The target is the bacterial hydrogenase maturation factor HypA: MHEVGIAEEIYRVCRQSVEANGGGRLARVRVAVGELSAVEPDLLEFAWRGVVAGGPDESAELVIEWRPAVQVCTNCGHRTGGNHTARGAWLSVCPQCGGLMSIEGGRELDIIDLTIEEGG

The starting binder is a nanobody, numbered sequentially along its chain: QVQLQESGGGLVQAGGSLRLSCAASGSISDAESAGWYRQAPGKQREFVAISTPDFLIYAGSVKGRFTISRDNAKNTVYLQMNSLEPEDTAVYYCNVRKDGVNYWGQGTQVTVSA

Here is the predicted structure of the unmutated complex.
Amino acid sequence: MHEVGIAEEIYRVCRQSVEANGGGRLARVRVAVGELSAVEPDLLEFAWRGVVAGGPDESAELVIEWRPAVQVCTNCGHRTGGNHTARGAWLSVCPQCGGLMSIEGGRELDIIDLTIEEGG
Amino acid sequence: QVQLQESGGGLVQAGGSLRLSCAASGSISDAESAGWYRQAPGKQREFVAISTPDFLIYAGSVKGRFTISRDNAKNTVYLQMNSLEPEDTAVYYCNVRKDGVNYWGQGTQVTVSA
């Protein structure tokens, strides 16, 4: 599953950071996931639980920050979109001026930050 | 088994660009991942970017400004750094994971002046 591989790499990065900080336990990692990333948030969360299960960071939280794609008019700069439920609502022409719409953002797969708890 | 040599660091003005290279002594085409980490003075080492055969992951602080890539024919990993800011000042380390083993370079200094 695509999301399992991503969760595994995110966790690997987190473990390297924990060890570089002198050890401890991973409490949380925040990731940005774009609407157009081909990554399903619910599947990534499910995969994360499997990746951390039974290990030292079993309780570590994966926090997903959703990043919607936005349409921007190439002629007048009008911006639309930017909501999590706007499926199939992509415009081909600008409602303000009739110009062509382009797509910005929505392709994120980024680690924003992580939180480490020190042992003992 | 794999030796990594970074190059391309130096002094650059804010807003400028640098391209870091990491040459590997052997093939990296079958490596599980290749990536970059950095460590600023007085701070702990932090993740910058990682490339796998299937996807790329960036630190949020560099997203849109930095691009990781690799040239398997040259056994080289690159980090293109654009729109550099003073807070990007750090020693940058190359990492390659191959056959379950992590390999690290010695680091290259990047200094971004105002």

All structures and changes in binding described here come from computation, not from measurement.

What happens when the binder's F55, a CDR2 residue lying against G5, I6 and E9 of a target helix, is enlarged by F55W? The design is far less likely to bind, by the model, and the starting sequence remains the baseline, the best design so far. No reliable pose emerges. Glycine leaves a shallow space on a helix surface, and a plausible reading is that a phenyl ring fits there while the larger indole does not.

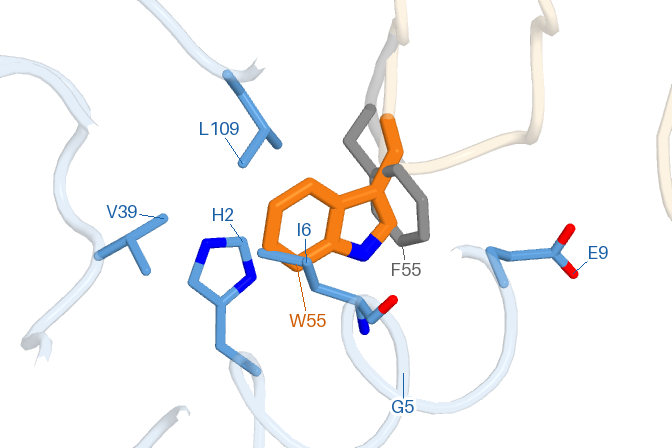
F55W overlaid on the baseline pose, with the old side chain gray, the new one orange, and target residues including G5, I6 and E9 blue. Here and below, any dashes link polar atoms that lie close in one sampled model; the text goes by what most predictions agree on, which may be fewer bonds.

In the same CDR, I57 contacts the target's strand residues L109 and I111, and Y58 forms a backbone-to-backbone hydrogen bond with I111. How do I57V and Y58H fare together? They bring a large predicted loss, and the model cannot place the binder with confidence. Valine is a carbon shorter than isoleucine and may leave the hydrophobic contact underfilled, although the histidine could also be responsible.

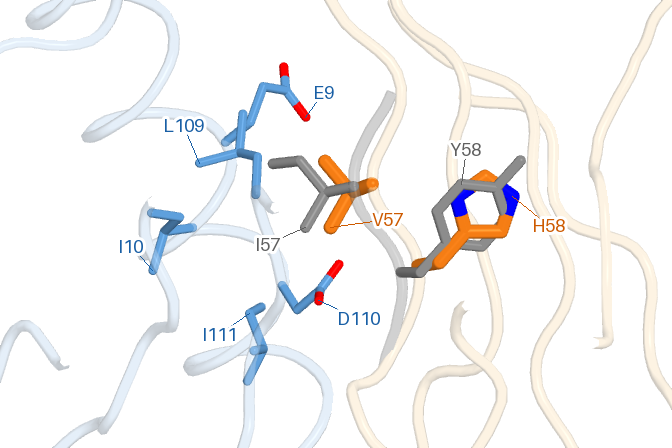
I57V and Y58H overlaid on the baseline pose, near target residues L109, D110 and I111.

Suppose I57V and Y58K change those two strand-facing positions, while T52K replaces a CDR2 threonine resting on the target's E9. What follows? The calculation strongly disfavors this design, again without a dependable pose. Lysines might be expected to suit the target's acidic E9 and D110, but charge helps only if the side chain fits. I57V is shared with the previous design, which makes it a suspect without proving the case.

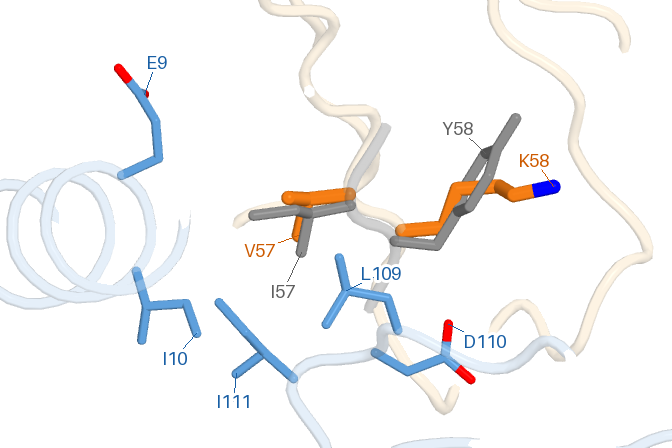
I57V and Y58K overlaid on the baseline pose, with the target's E9, I10 and L109 to I111.

What about I57L alone, which keeps the size of the side chain touching the target's L109 and I111 but moves its branch point? Predicted affinity increases greatly, and this design becomes the baseline. L57 retains both contacts and adds the target's I10 and D110, while the binder's framework Q44 gains contact with the target's A20. Leucine branches farther from the backbone, which probably lets it reach across from the strand to the helix carrying I10.

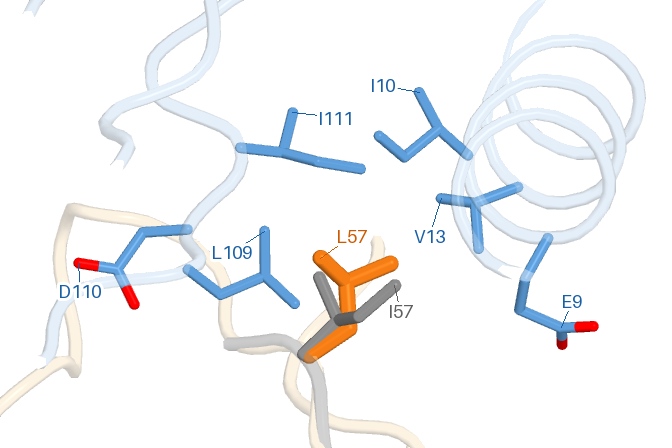
I57L among the target's I10, V13, L109, D110 and I111.

With L57 in place, the binder's F55 touches target residues G5, I6, E9 and L109. What does adding a hydroxyl through F55Y do? It is predicted to be very harmful. Y55 lies against the target's H2 and I6, giving up G5, E9 and L109. The site seems to accommodate a polar ring tip poorly.

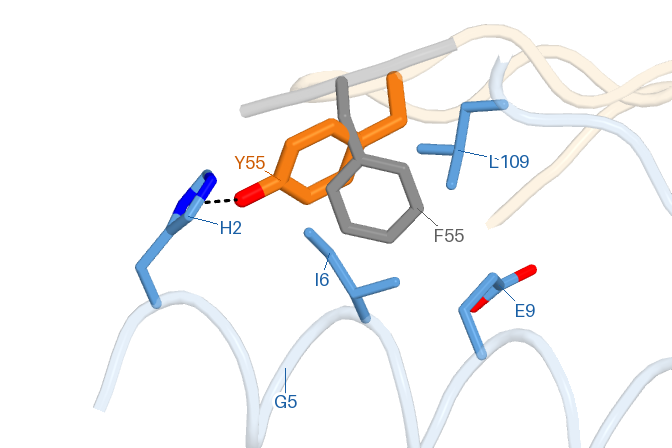
F55Y beside the target's H2, G5, I6, E9 and L109.

Next door in CDR2, D54 only grazes the target's H2. How does the model respond to D54T? Predicted affinity drops steeply, and no convincing complex is found. So slight a contact does not explain this. Aspartate often stabilizes tight turns, so the mutation may disturb the loop that presents F55, but that is conjecture.

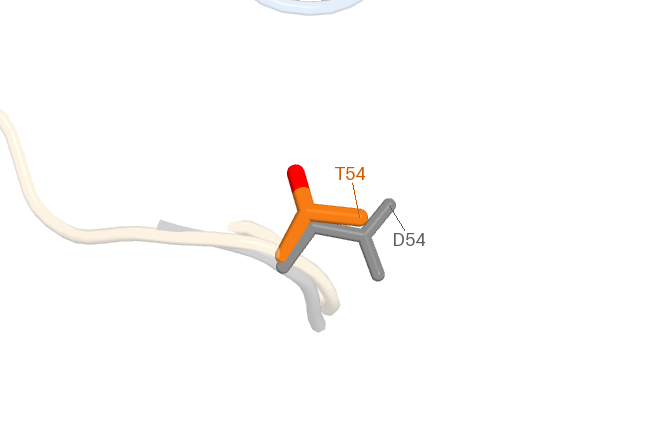
D54T overlaid on the baseline pose, with no target residue near enough to be drawn.

Consider L57M, Y58I and A59Y, three consecutive CDR2 mutations. L57 contacts the target's I10 and L109 to I111, Y58 bonds to the backbone of I111, and A59 just brushes I111. What is their joint effect? The result is a large predicted loss. Yet M57 touches the target's E9, I10, L109 and I111, I58 keeps the backbone bond and meets D110, and Y59 reaches I112. In the binder's framework, Q44 leaves the target's A20, while R45 meets it and bonds to N21. These contacts offer no clear explanation, a reminder that touching more residues need not mean fitting better.

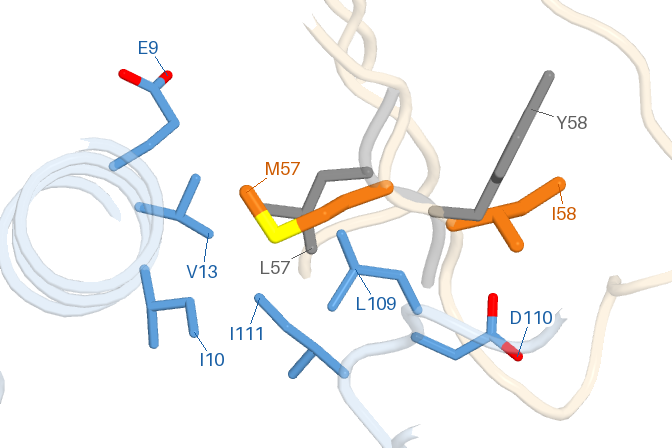
L57M and Y58I near the target's E9, I10 and L109 to I111.

The binder's Y58 holds the target's I111 through its backbone, and N102 in CDR3 now makes only marginal contact with the target's Q16. What comes of introducing charges with Y58R and N102E? The design is more likely to bind, by the model, and both mutations enter the baseline. R58 forms a salt bridge with the target's D110 and backbone hydrogen bonds with both L109 and I111, while E102 hydrogen-bonds to Q16. The binder's K63 switches from D110 to the target's E108, although this brings it near the like-charged R67. The binder's R97 gains a salt bridge with E9, and Q44 loses A20. Extended strand pairing and better charge matching probably contribute, but neither mutation can be credited separately.

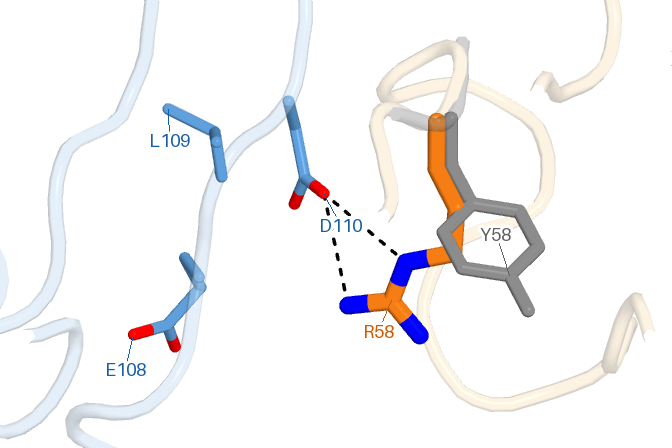
Y58R alongside the target's E108, L109 and D110.

How does the new baseline take F55Y, R97D and G100D? F55 sits on the target's G5, I6, E9 and L109. In CDR3, R97 pairs with the target's E9 and leans on the like-charged R12, while G100 has no lasting contact. The combination is predicted to be highly harmful, and its pose is unresolved. Aspartate at 97 could attract R12 but repel E9, and F55Y, already costly alone, may be explanation enough.

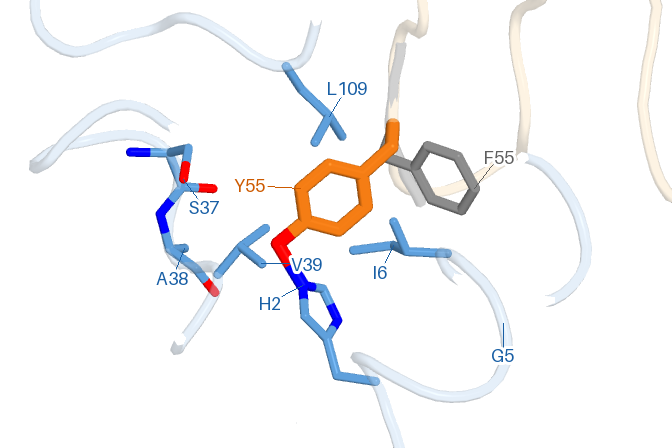
F55Y with target residues including H2, G5, I6 and L109.

R97K and E102D preserve both CDR3 charges while shortening the side chains. Given that R97 contacts the target's E9 and R12, and E102 bonds to Q16, what is the effect? Predicted affinity decreases. K97 loses the E9 salt bridge and the packing against R12, yet stays near R12's positive charge. D102 trades the Q16 bond for a salt bridge with R12. The shorter pair apparently keeps the repulsion while surrendering useful contacts.

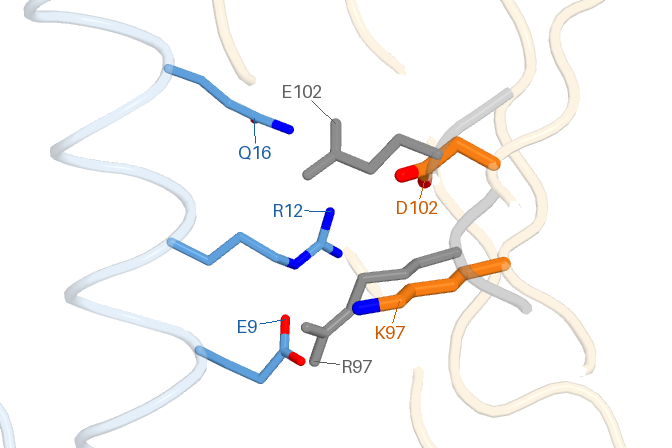
R97K and E102D facing the target's E9, R12 and Q16.

What does F55Y do by itself now that the baseline carries R58 and E102, with F55 still on the target's G5, I6, E9 and L109? It is heavily disfavored by the calculation. This time Y55 hydrogen-bonds to the backbone of G5 and stays against I6, E9 and L109. The new bond presumably fails to repay the cost of taking the hydroxyl out of water and fitting it into a snug site.

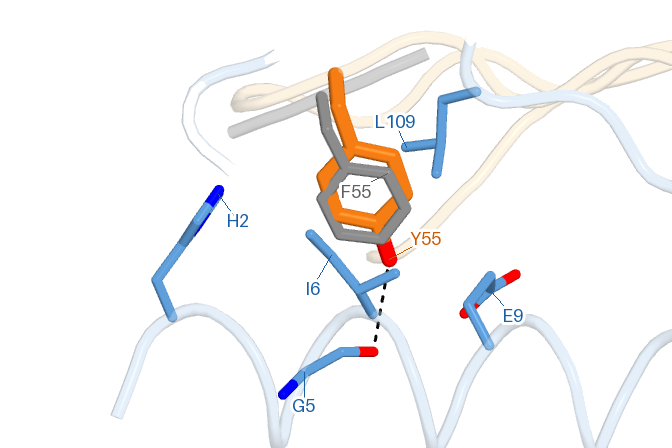
F55Y next to the target's G5, I6, E9 and L109.

Take L57F, A59D and R97A together. L57 nestles among the target's I10, L109 and I111, A59 skims I111, and R97 contacts E9 and R12. Where does this leave the design? It is much less likely to bind, by the model, which settles on no trustworthy pose. Phenylalanine may crowd the leucine site, aspartate puts charge near a hydrophobic residue, and alanine is too short to cover R12. Any of these could matter.

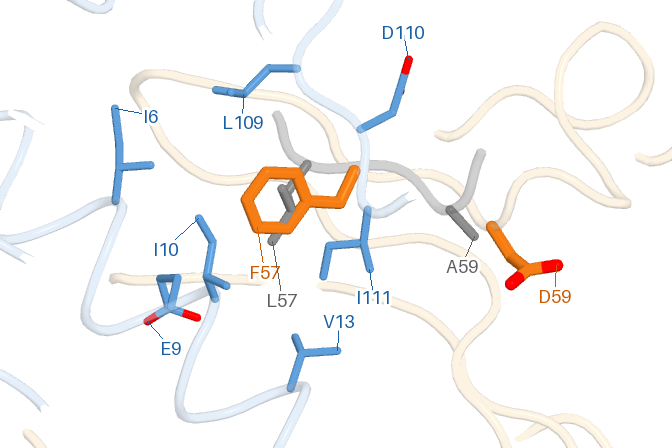
L57F and A59D overlaid on the baseline pose, near the target's I10, L109, D110 and I111.

What if F55S removes the ring lying on the target's G5, I6, E9 and L109, while L57F installs one at the position touching I10, L109 and I111? A major predicted loss follows, with the binder's placement uncertain. Serine can cover little of the surface that F55 did, and a ring two residues along is unlikely to substitute for it.

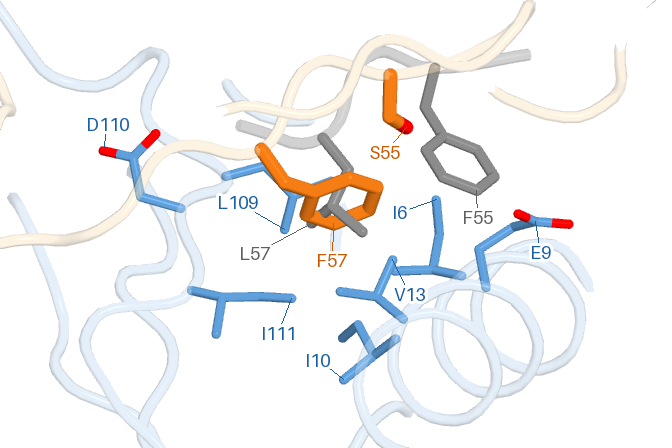
F55S and L57F overlaid on the baseline pose, with the target's I6, E9, I10, L109 and I111.

Now F55Y, at the ring contacting the target's G5, I6, E9 and L109, is joined by S33V in CDR1 and L56Y in CDR2. S33 and L56 lightly touch the target's E9 and L109, respectively. How does this set compare? It is predicted to be harmful, though less so than F55Y alone. V33 and Y56 remain peripheral, and Y55 keeps only I6 and L109. The binder's T52 loses E9 and K63 loses E108, while Q44 regains A20. Poorer ring packing may account for the loss, but the contacts do not show why it is milder.

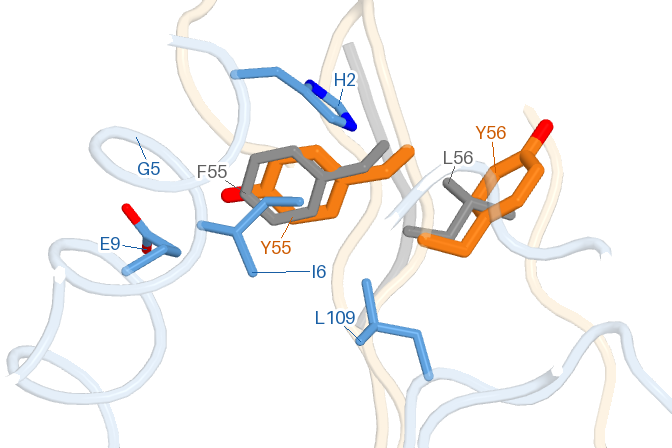
F55Y and L56Y near the target's G5, I6, E9 and L109.

F55L puts a nonaromatic hydrophobe in place of the ring on the target's G5, I6, E9 and L109, and A59G removes a methyl group at the fringe of I111. What results? Predicted affinity falls sharply. L55 reaches only I6 and E9, while G59 remains marginal. The binder's R97 also loses its salt bridge with E9, and K63 its packing on E108. Leucine probably lacks the breadth to span helix and strand here, though glycine may also loosen CDR2.

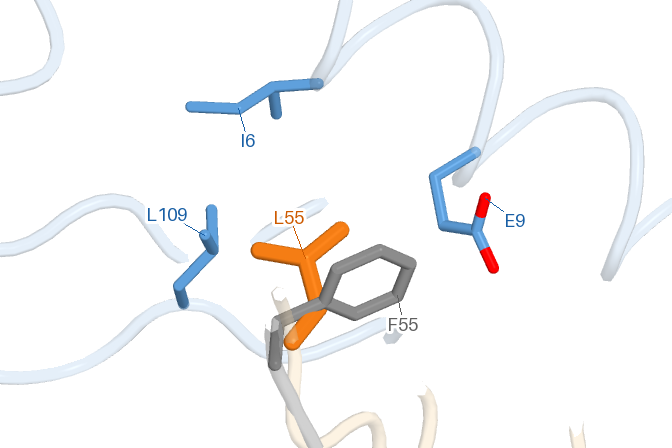
F55L with the target's I6, E9 and L109, the earlier binder overlaid on the new pose.

How do D54T, L57P and R97K perform, when D54 is at the edge of the target's H2, L57 contacts I10, L109 and I111, and R97 meets E9 and R12? The calculation disfavors them by a wide margin and yields no credible pose. D54T was already a large predicted loss alone. Proline also shortens the hydrophobic side chain and constrains the backbone just where CDR2 pairs with the target's strand.

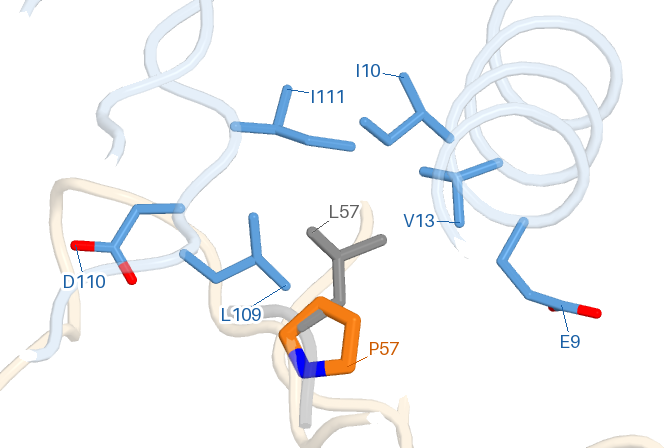
L57P overlaid on the baseline pose, among the target's I10, L109, D110 and I111.

E32 in CDR1 has no persistent target contact, T52 rests on the target's E9, and R97 pairs with E9 while pressing against R12. What do E32K, T52A and R97Y produce? There is a predicted gain, and all three join the baseline. K32 lies along the target's E8 and E9 and forms a salt bridge with E8. Y97 keeps the packing on R12 without the charge repulsion, and A52 makes no steady contact. The binder's S33 and D54 gain hydrogen bonds to the target's E9 and H2, respectively, and Q44 returns to A20. Moving positive charge away from R12 and toward the glutamates is a likely reason, although no mutation is isolated.

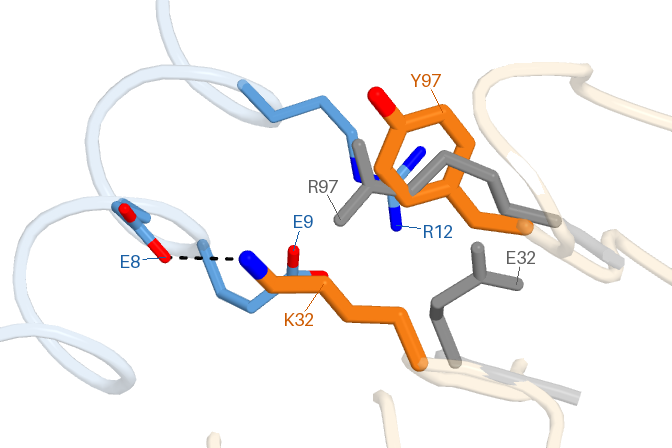
E32K and R97Y facing the target's E8, E9 and R12.

The best design overall carries E32K, T52A, I57L, Y58R, R97Y and N102E. It has a confidently modelled interface and is far more likely to bind than the starting nanobody, by the model.

Its sequence is: QVQLQESGGGLVQAGGSLRLSCAASGSISDAKSAGWYRQAPGKQREFVAISAPDFLLRAGSVKGRFTISRDNAKNTVYLQMNSLEPEDTAVYYCNVYKDGVEYWGQGTQVTVSA

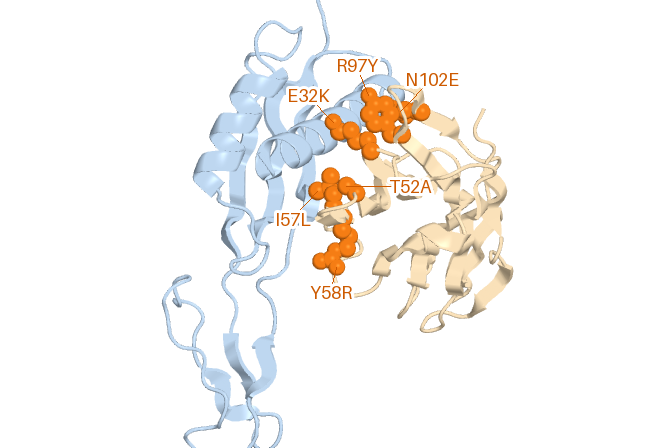
The final complex, with the target pale blue, the binder pale orange and the side chains that differ from the start as orange spheres.

Against HypA, the predictions favor closely fitted hydrophobic residues in CDR2. The binder's F55 covers the target's G5, I6, E9 and L109, and L57 bridges I10, L109 and I111, with framework F47 alongside on V13 and I111. Leucine at 57 is the only predicted gain traced to a single mutation. The backbones of binder residues 58 and 60 pair with the target's strand.

Around this core, the favored designs match the target's charges and polar groups, with evidence drawn from combined mutations. The binder offers K32 to E8, R58 to D110 and K63 to E108. It meets the target's R12 with an uncharged aromatic at 97 and a glutamate at 102, and hydrogen-bonds to Q16 through Y37 and E102.

The calculations argue against enlarging F55, adding a hydroxyl to it or replacing D54 with threonine. Designs with smaller residues at 55, or with valine, methionine, phenylalanine or proline at 57, are also disfavored, though each carries other mutations as well.